Editing a nanobody against a bacterial cytochrome

The target was a c-type cytochrome from Leptothrix ochracea, or possibly one domain of it. The site lay across a set of helices and nearby loops, mixing hydrophobic and charged side chains.

Target sequence: MSSIFSIRSATTRTLMVGVLGSVALLGSTASWSLDASAAEALARRNNCFKCHSSSGSGEAPPFKVLAAKYKGKAEAPDHLLKHLKTAPKVKAKDSEDEEEHLIIKAKDDADISNLVAWILAQ

Starting nanobody sequence: QVQLVESGGGLVQAGGSLRLSCAASGSISDIISMGWYRQAPGKERELVAAIFPIVGTAYYADSVKGRFTISRDNAKNTVYLQMNSLKPEDTAVYYCAAGTISSFKKYWGQGTQVTVSS

Modelled complex:
């Protein structure tokens, strides 16, 4: 009774009249995989690179620098998630002033999870 | 809503091995981190190993580095802890934990007992 089934047989489509409730299992594709294109698109829609410029010229560190900062830290995904969803106070680079971080706008939480993973993989 | 079910605990002689499993169900796409914690009697719960399932990056406590391996099977939404070269000091209740996007608190499994006899 494996929850993972080899329904990857979609390569050979056979029409089955009278197939029972087996069809309900075809929708279970929720799994952990990184979609870098989707992550970049979400970052652009939320203007992340305005502050997190890849050149380092923006008011916030490039994502590559953030990924390096969090390397080896088990709490990094939870911290980044909170950062994106709660508008914490942050200091701009070389400034004493605090500003609220942007709250990310996304269609669903899976998109945010994918973005966090993408940032940490930079 | 995430549910976590641990399995694989038991009694083993020092130097032996066990493999713990933690199967996740519910809002799987919400999970961004998973890990194993352990709590020995009279001690605080401590992190043993963690993984970011989407990218597979793993972290280990110093006390288990080189002996324990955390891994994932994303098709089964399951995280494993392979525990090798077990020592009596590894005796504890091992808890699976998950961090999610929709909640800032961790979800916890019920725990599985690991006992290493000398």
């Amino acid at each position: 009774m494996s929850s993972i089934f080899s329904i990857r047989s979609a390569t050979t489509r056979t029409l089955m009249v009278g197939v029972l409730g087996s069809v309900a299992l075809l929708g279970s594709t929720a799994s952990w995989s990184l979609d870098a294109s989707a992550a970049e698109a979400l970052a652009r829609r939320n203007n992340c690179f305005k502050c997190h410029s890849s050149s380092g010229s923006g008011e916030a560190p490039p994502f590559k620098v953030l990924a390096a900062k969090y390397k080896g830290k088990a709490e990094a995904p939870d911290h980044l998630l909170k950062h994106l969803k709660t508008a914490p106070k942050v200091k701009a680079k070389d400034s004493e002033d605090e500003e609220e971080h942007l709250i990310i706008k996304a269609k669903d939480d899976a998109d945010i999870s994918n973005l966090v993973a993408w940032i940490l993989a930079q | 809503q995430v549910q976590l079910v641990e399995s694989g605990g038991g009694l083993v002689q020092a130097g032996g091995s066990l493999r713990l499993s933690c199967a996740a169900s519910g809002s799987i796409s919400d999970i961004i981190s998973m890990g194993w914690y352990r709590q020995a009697p009279g001690k605080e719960r401590e992190l043993v190993a963690a993984i970011f399932p989407i990218v597979g990056t793993a972290y280990y406590a110093d006390s288990v580095k080189g002996r324990f391996t955390i891994s994932r099977d994303n098709a089964k939404n399951t995280v494993y802890l392979q525990m090798n070269s077990l020592k009596p000091e590894d005796t504890a209740v091992y808890y699976c934990a998950a961090g999610t996007i929709s909640s800032f608190k961790k979800y916890w499994g019920q725990g599985t007992q690991v006992t290493v006899s000398s």

All structures and outcomes here came from computation, and none was measured in an experiment. Numbering runs sequentially along each chain, not by an antibody scheme. Each mutant was built on, and compared with, the best design so far, called the incumbent. The first incumbent was the starting nanobody, which could not be placed reliably on the target.

The first mutant combined T57A in CDR2 with G99L, I101V and K106R in CDR3, and predicted affinity was much higher. A defined pose emerged, with L99 against the target's P77 and D78, and V101 among its L81, K85, D109, I112 and S113. The binder's R106 formed a salt bridge with target D78, while A57 made no lasting contact. Hydrophobic packing beside a charge pair plausibly anchored CDR3, though no single edit could be credited. This mutant became the incumbent.

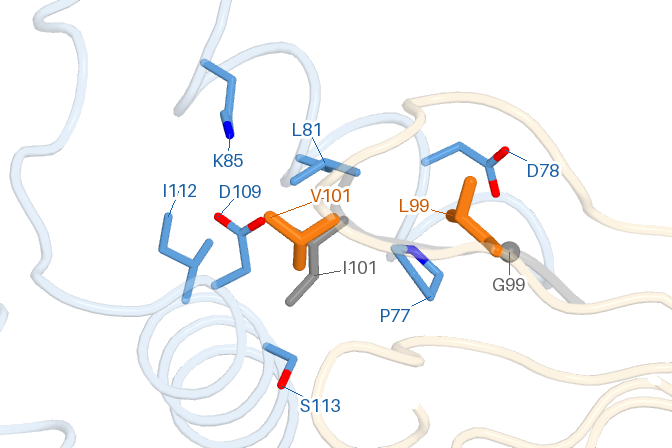
I101V and G99L near target P77, D78, L81 and I112, with old side chains in gray, new ones in orange and target residues in blue. The close-ups each come from a single predicted structure, whose polar contacts are dashed; the description keeps to bonds found in a majority of the models.

I32S in CDR1, with L99N, T100R and S102N in CDR3, was strongly disfavored by the calculation. No reliable pose remained. The binder's I32 had covered target P77, S113 and V116, and L99 had also met P77, so making both polar may have stripped away useful packing.

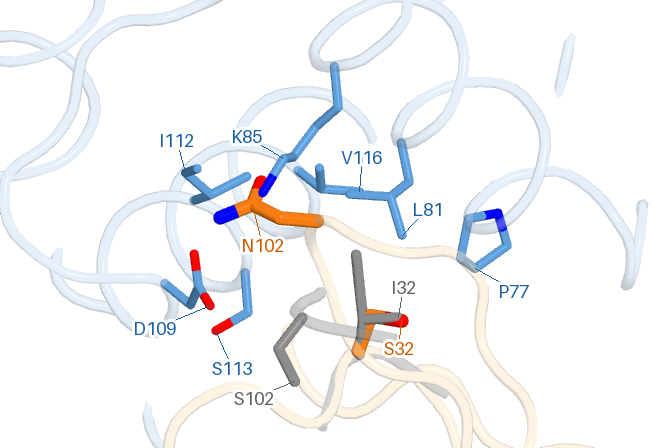
I32S and S102N, laid onto the earlier pose, near target P77, D109 and V116.

With D30T alone, in CDR1, predicted affinity was higher. The aspartate had sat close to the target's D109, pairing two negative charges. Threonine kept the contact and presumably relieved the repulsion. The binder's I32 also reached target L81, and V101 gained a backbone hydrogen bond to target K85. The edit was carried forward.

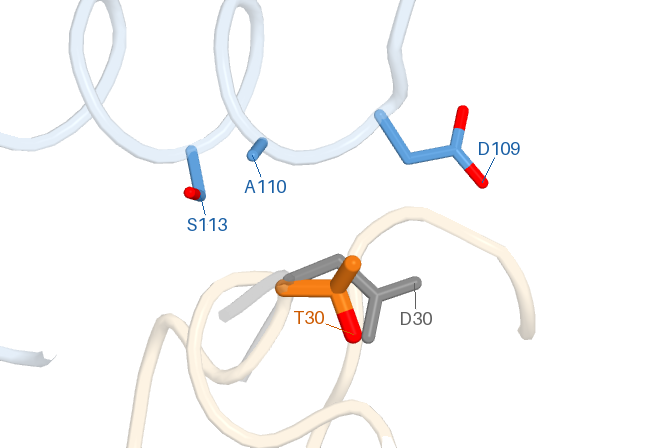
D30T beside target D109, A110 and S113.

Next came I28F, Y59L and S102A, one in each CDR, and predicted affinity was far lower. The binder's I28 had contacted target S31 and W32, and Y59 had lain over target G72, K73 and A74. The pose became uncertain, and the responsible edit could not be singled out.

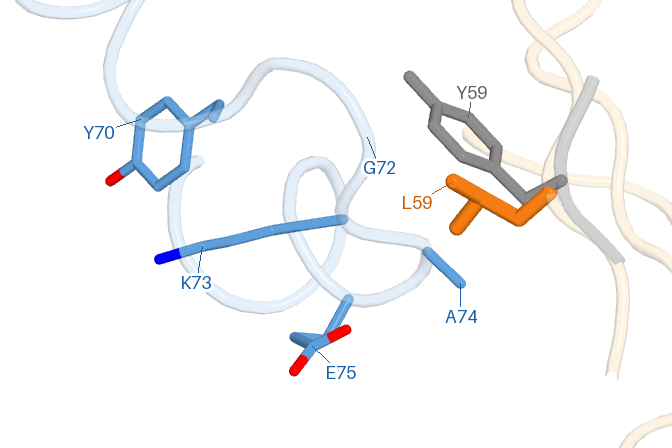
Y59L, laid onto the earlier pose, near target G72, K73 and A74.

The calculation heavily disfavored S29F, Y59E and V101T together. F29 added packing on target A30, S31 and A110, and E59 and T101 hydrogen-bonded to the backbone of target G72 and D109, respectively. However, E59 lacked the tyrosine's contacts with target K73 and A74, and the salt bridge from the binder's R106 disappeared. The new bonds apparently did not repay those losses.

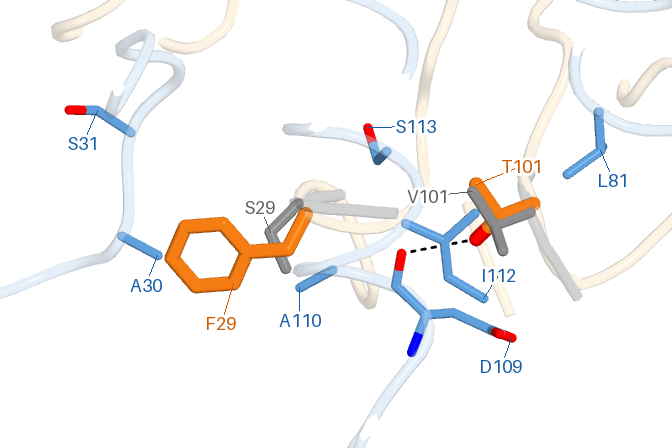
V101T and S29F near target A30, S31, D109 and I112.

I32H by itself left predicted affinity much lower. Histidine retained the isoleucine's packing and added hydrogen bonds to target S113 and the backbone of P77. Meanwhile, the binder's I28 and S29 lost their backbone hydrogen bonds to target W32 and S113. In this setting, accommodating the ring may have cost CDR1 more than it gained.

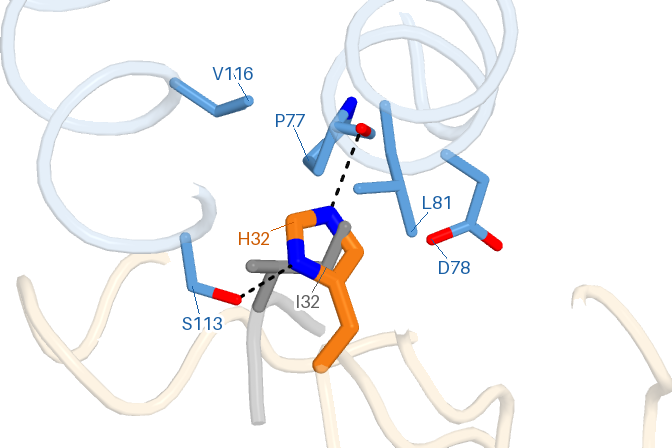
I32H among target P77, D78, L81, S113 and V116.

A CDR3 mutant carrying V101I, S102G, F104K and R106E was sharply disfavored by the calculation. It had no dependable pose. The binder's F104 had rested on target L81, K85 and T86. Putting lysine near that K85, and glutamate where arginine had paired with target D78, probably introduced repulsion at both places.

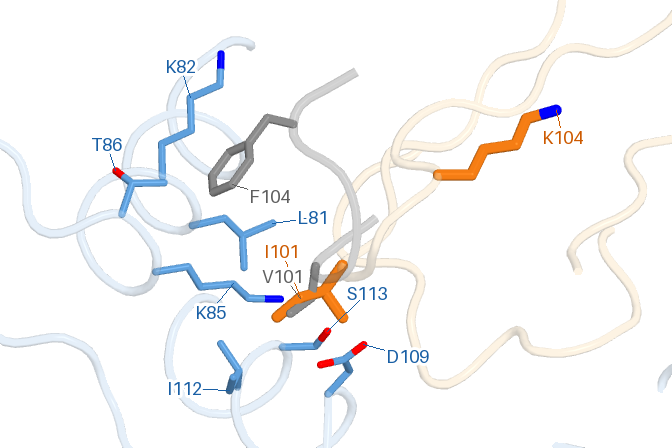
V101I and F104K near target L81, K82, K85 and I112.

Predicted affinity was also far lower with I28W in CDR1. Tryptophan kept the isoleucine's contacts and added packing on target W32, while the binder's F52 lost touch with target A74. These small changes did not explain so large a drop.

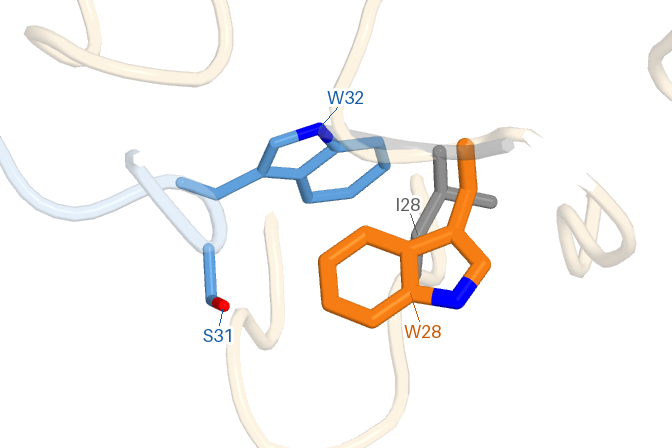
I28W beside target S31 and W32.

T30I and I31V in CDR1, joined by V101L and F104Y in CDR3, gave a much lower predicted affinity. Although the edits looked mild, the model no longer settled on a pose. Leucine may have crowded the space valine occupied between target L81 and I112, but the other edits could equally have contributed.

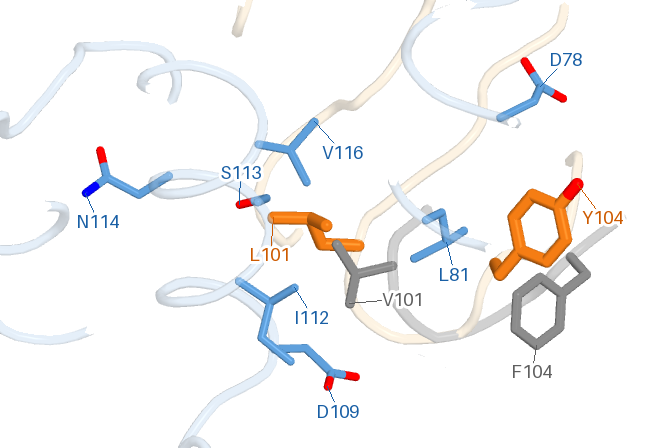
V101L and F104Y, laid onto the earlier pose, near target L81, D109 and I112.

The binder's S33T, in CDR1, was strongly disfavored by the calculation. Both serine and threonine touched target P77, and the binder's F104 even gained a contact with target K82. The contacts offered no explanation.

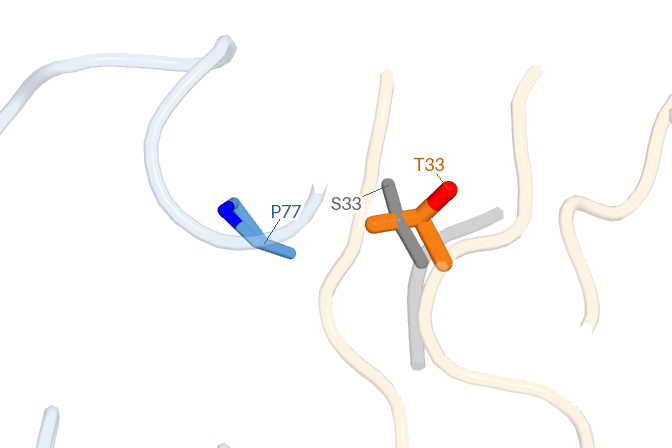
The binder's S33T beside target P77.

For V101F alone, predicted affinity was far lower. Valine had nestled against target L81, D109, I112 and S113, whereas phenylalanine yielded no trustworthy pose. The ring was probably too bulky, consistent with the earlier mutants bearing isoleucine or leucine here.

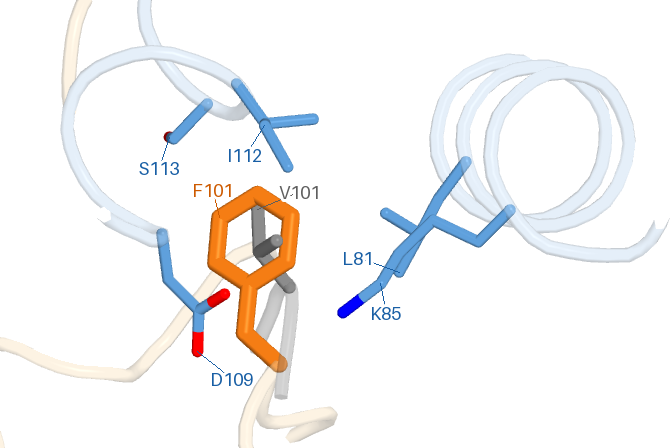
V101F among target L81, K85, D109, I112 and S113.

I32H returned alongside F52M in CDR2 and F104L in CDR3, and the calculation favored the combination. The pose shifted. Where F52 had touched target A74, P77 and L120, M52 lay along P77, S113, V116 and A117. L104 kept target L81 and K85 and exchanged T86 for K82, while the binder's framework L47 reached target A74 and E75.

The binder's H32 made the same contacts as in the single mutant, its S33 again hydrogen-bonded to target D78, and the same CDR1 backbone bonds were lost. The different outcome therefore pointed to one or both companion edits, whose slimmer side chains perhaps let the interface settle around histidine. This mutant became the incumbent.

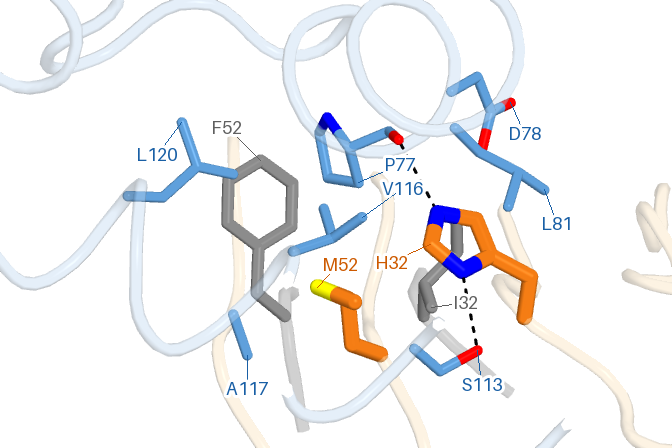
I32H and F52M near target P77, S113, V116 and A117.

Y59T in CDR2 lowered predicted affinity. Tyrosine had spanned target A74, P77 and L120, but threonine reached only A74. The broad ring seemed useful, in keeping with the earlier mutants carrying leucine or glutamate here.

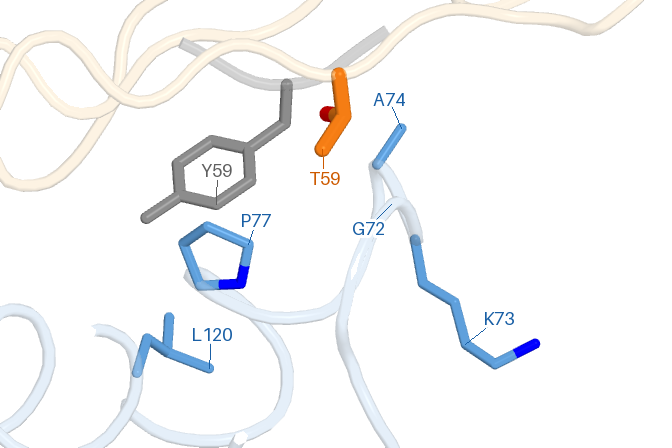
Y59T near target A74, P77 and L120.

With V55N, also in CDR2, predicted affinity was essentially unchanged. Valine had packed against target L34 and A117, whereas asparagine only grazed these and W32. Gains and losses elsewhere may have balanced out, and the incumbent stayed.

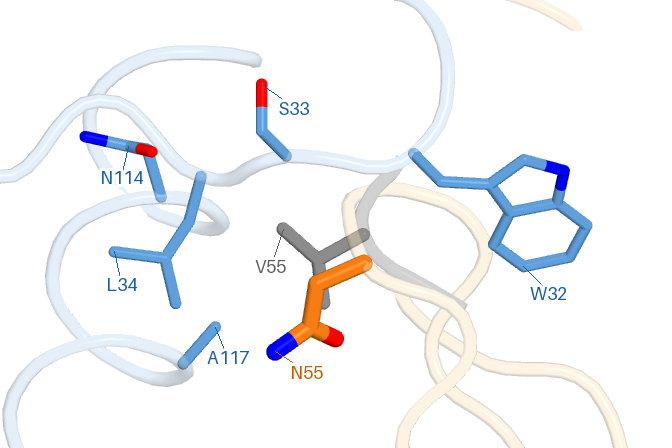
V55N near target W32, L34 and A117.

The calculation neither favored nor disfavored P53V. Neither side chain at this CDR2 position made sustained contact with the target, which probably explained the tolerance. The edit was not kept.

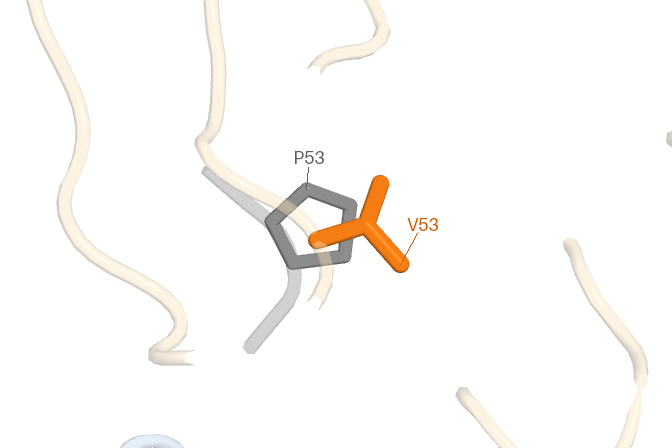
P53V, with no target residue close enough to be drawn.

I54V in CDR2, with L99F, L104P and R106T in CDR3, brought a much lower predicted affinity. The pose moved, and position 54 left target A110 for W32, L34 and A117. All three edited CDR3 residues disengaged, giving up the salt bridge to target D78 and packing on L81, K82 and K85. The binder's H32 lost its hydrogen bonds too. Losing several anchors at once was the likely cause.

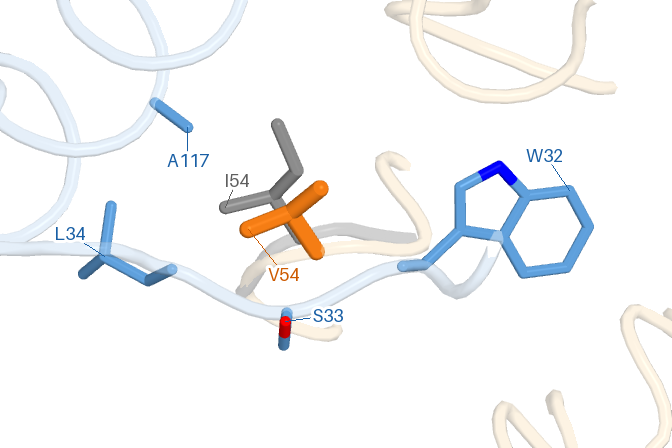
I54V, with the old binder laid onto the new pose, near target W32, L34 and A117.

M52R in CDR2 was heavily disfavored by the calculation. Of methionine's partners, target P77, S113, V116 and A117, arginine retained only P77. This largely nonpolar patch presumably offered little to a positive charge.

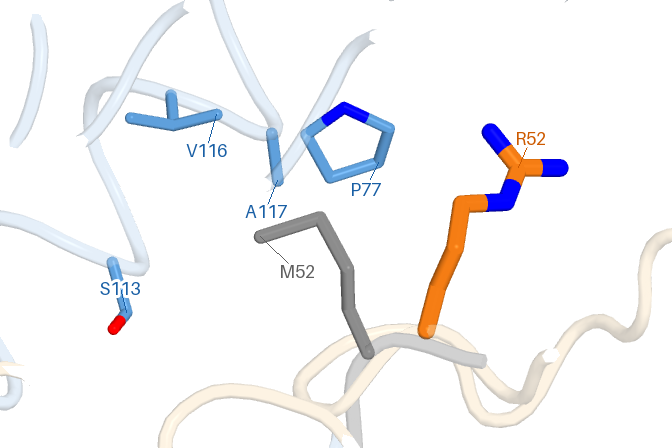
M52R near target P77, S113, V116 and A117.

The best design overall carried D30T, I32H, F52M, T57A, G99L, I101V, F104L and K106R. Its modelled interface was confident, and its predicted affinity was far higher than that of the starting nanobody.

Final sequence: QVQLVESGGGLVQAGGSLRLSCAASGSISTIHSMGWYRQAPGKERELVAAIMPIVGAAYYADSVKGRFTISRDNAKNTVYLQMNSLKPEDTAVYYCAALTVSSLKRYWGQGTQVTVSS

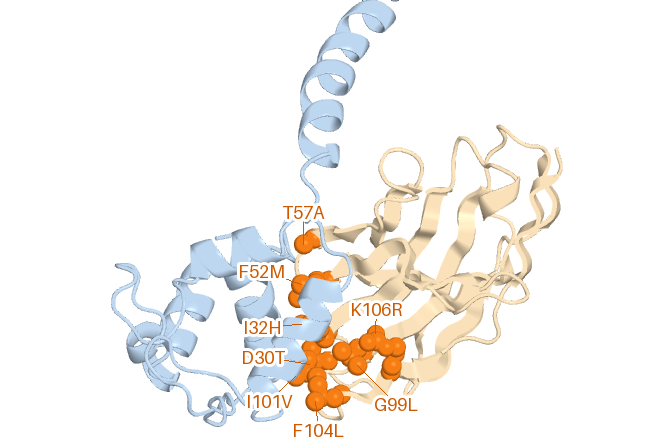
The final complex, with the target in pale blue, the binder in pale orange and side chains that differ from the start as orange spheres.

For this target, the predictions favored hydrophobic packing supported by a few well-placed polar groups. In CDR3, that meant a compact valine at 101 against target D109 and I112, leucines at 99 and 104 against the stretch from target D78 to K85, and arginine at 106 paired with D78. In CDR2, it meant methionine at 52 over target V116 and A117, and tyrosine at 59 spanning target A74, P77 and L120. In CDR1, it meant uncharged threonine at 30 beside target D109, serine at 33, and histidine at 32 bonding to target P77 and S113, with histidine favored only alongside the edits at 52 and 104.

The predictions argued against a negative charge at binder position 30, arginine at 52, a shortened side chain at 59, threonine at 33, and large rings at 28 or 101, while 53 and 55 tolerated the changes tried. Every mutant that lost the salt bridge to target D78 was disfavored, though each carried several edits. Extra contacts alone were a poor guide, since the calculation could judge the same local interactions very differently depending on the rest of the binder.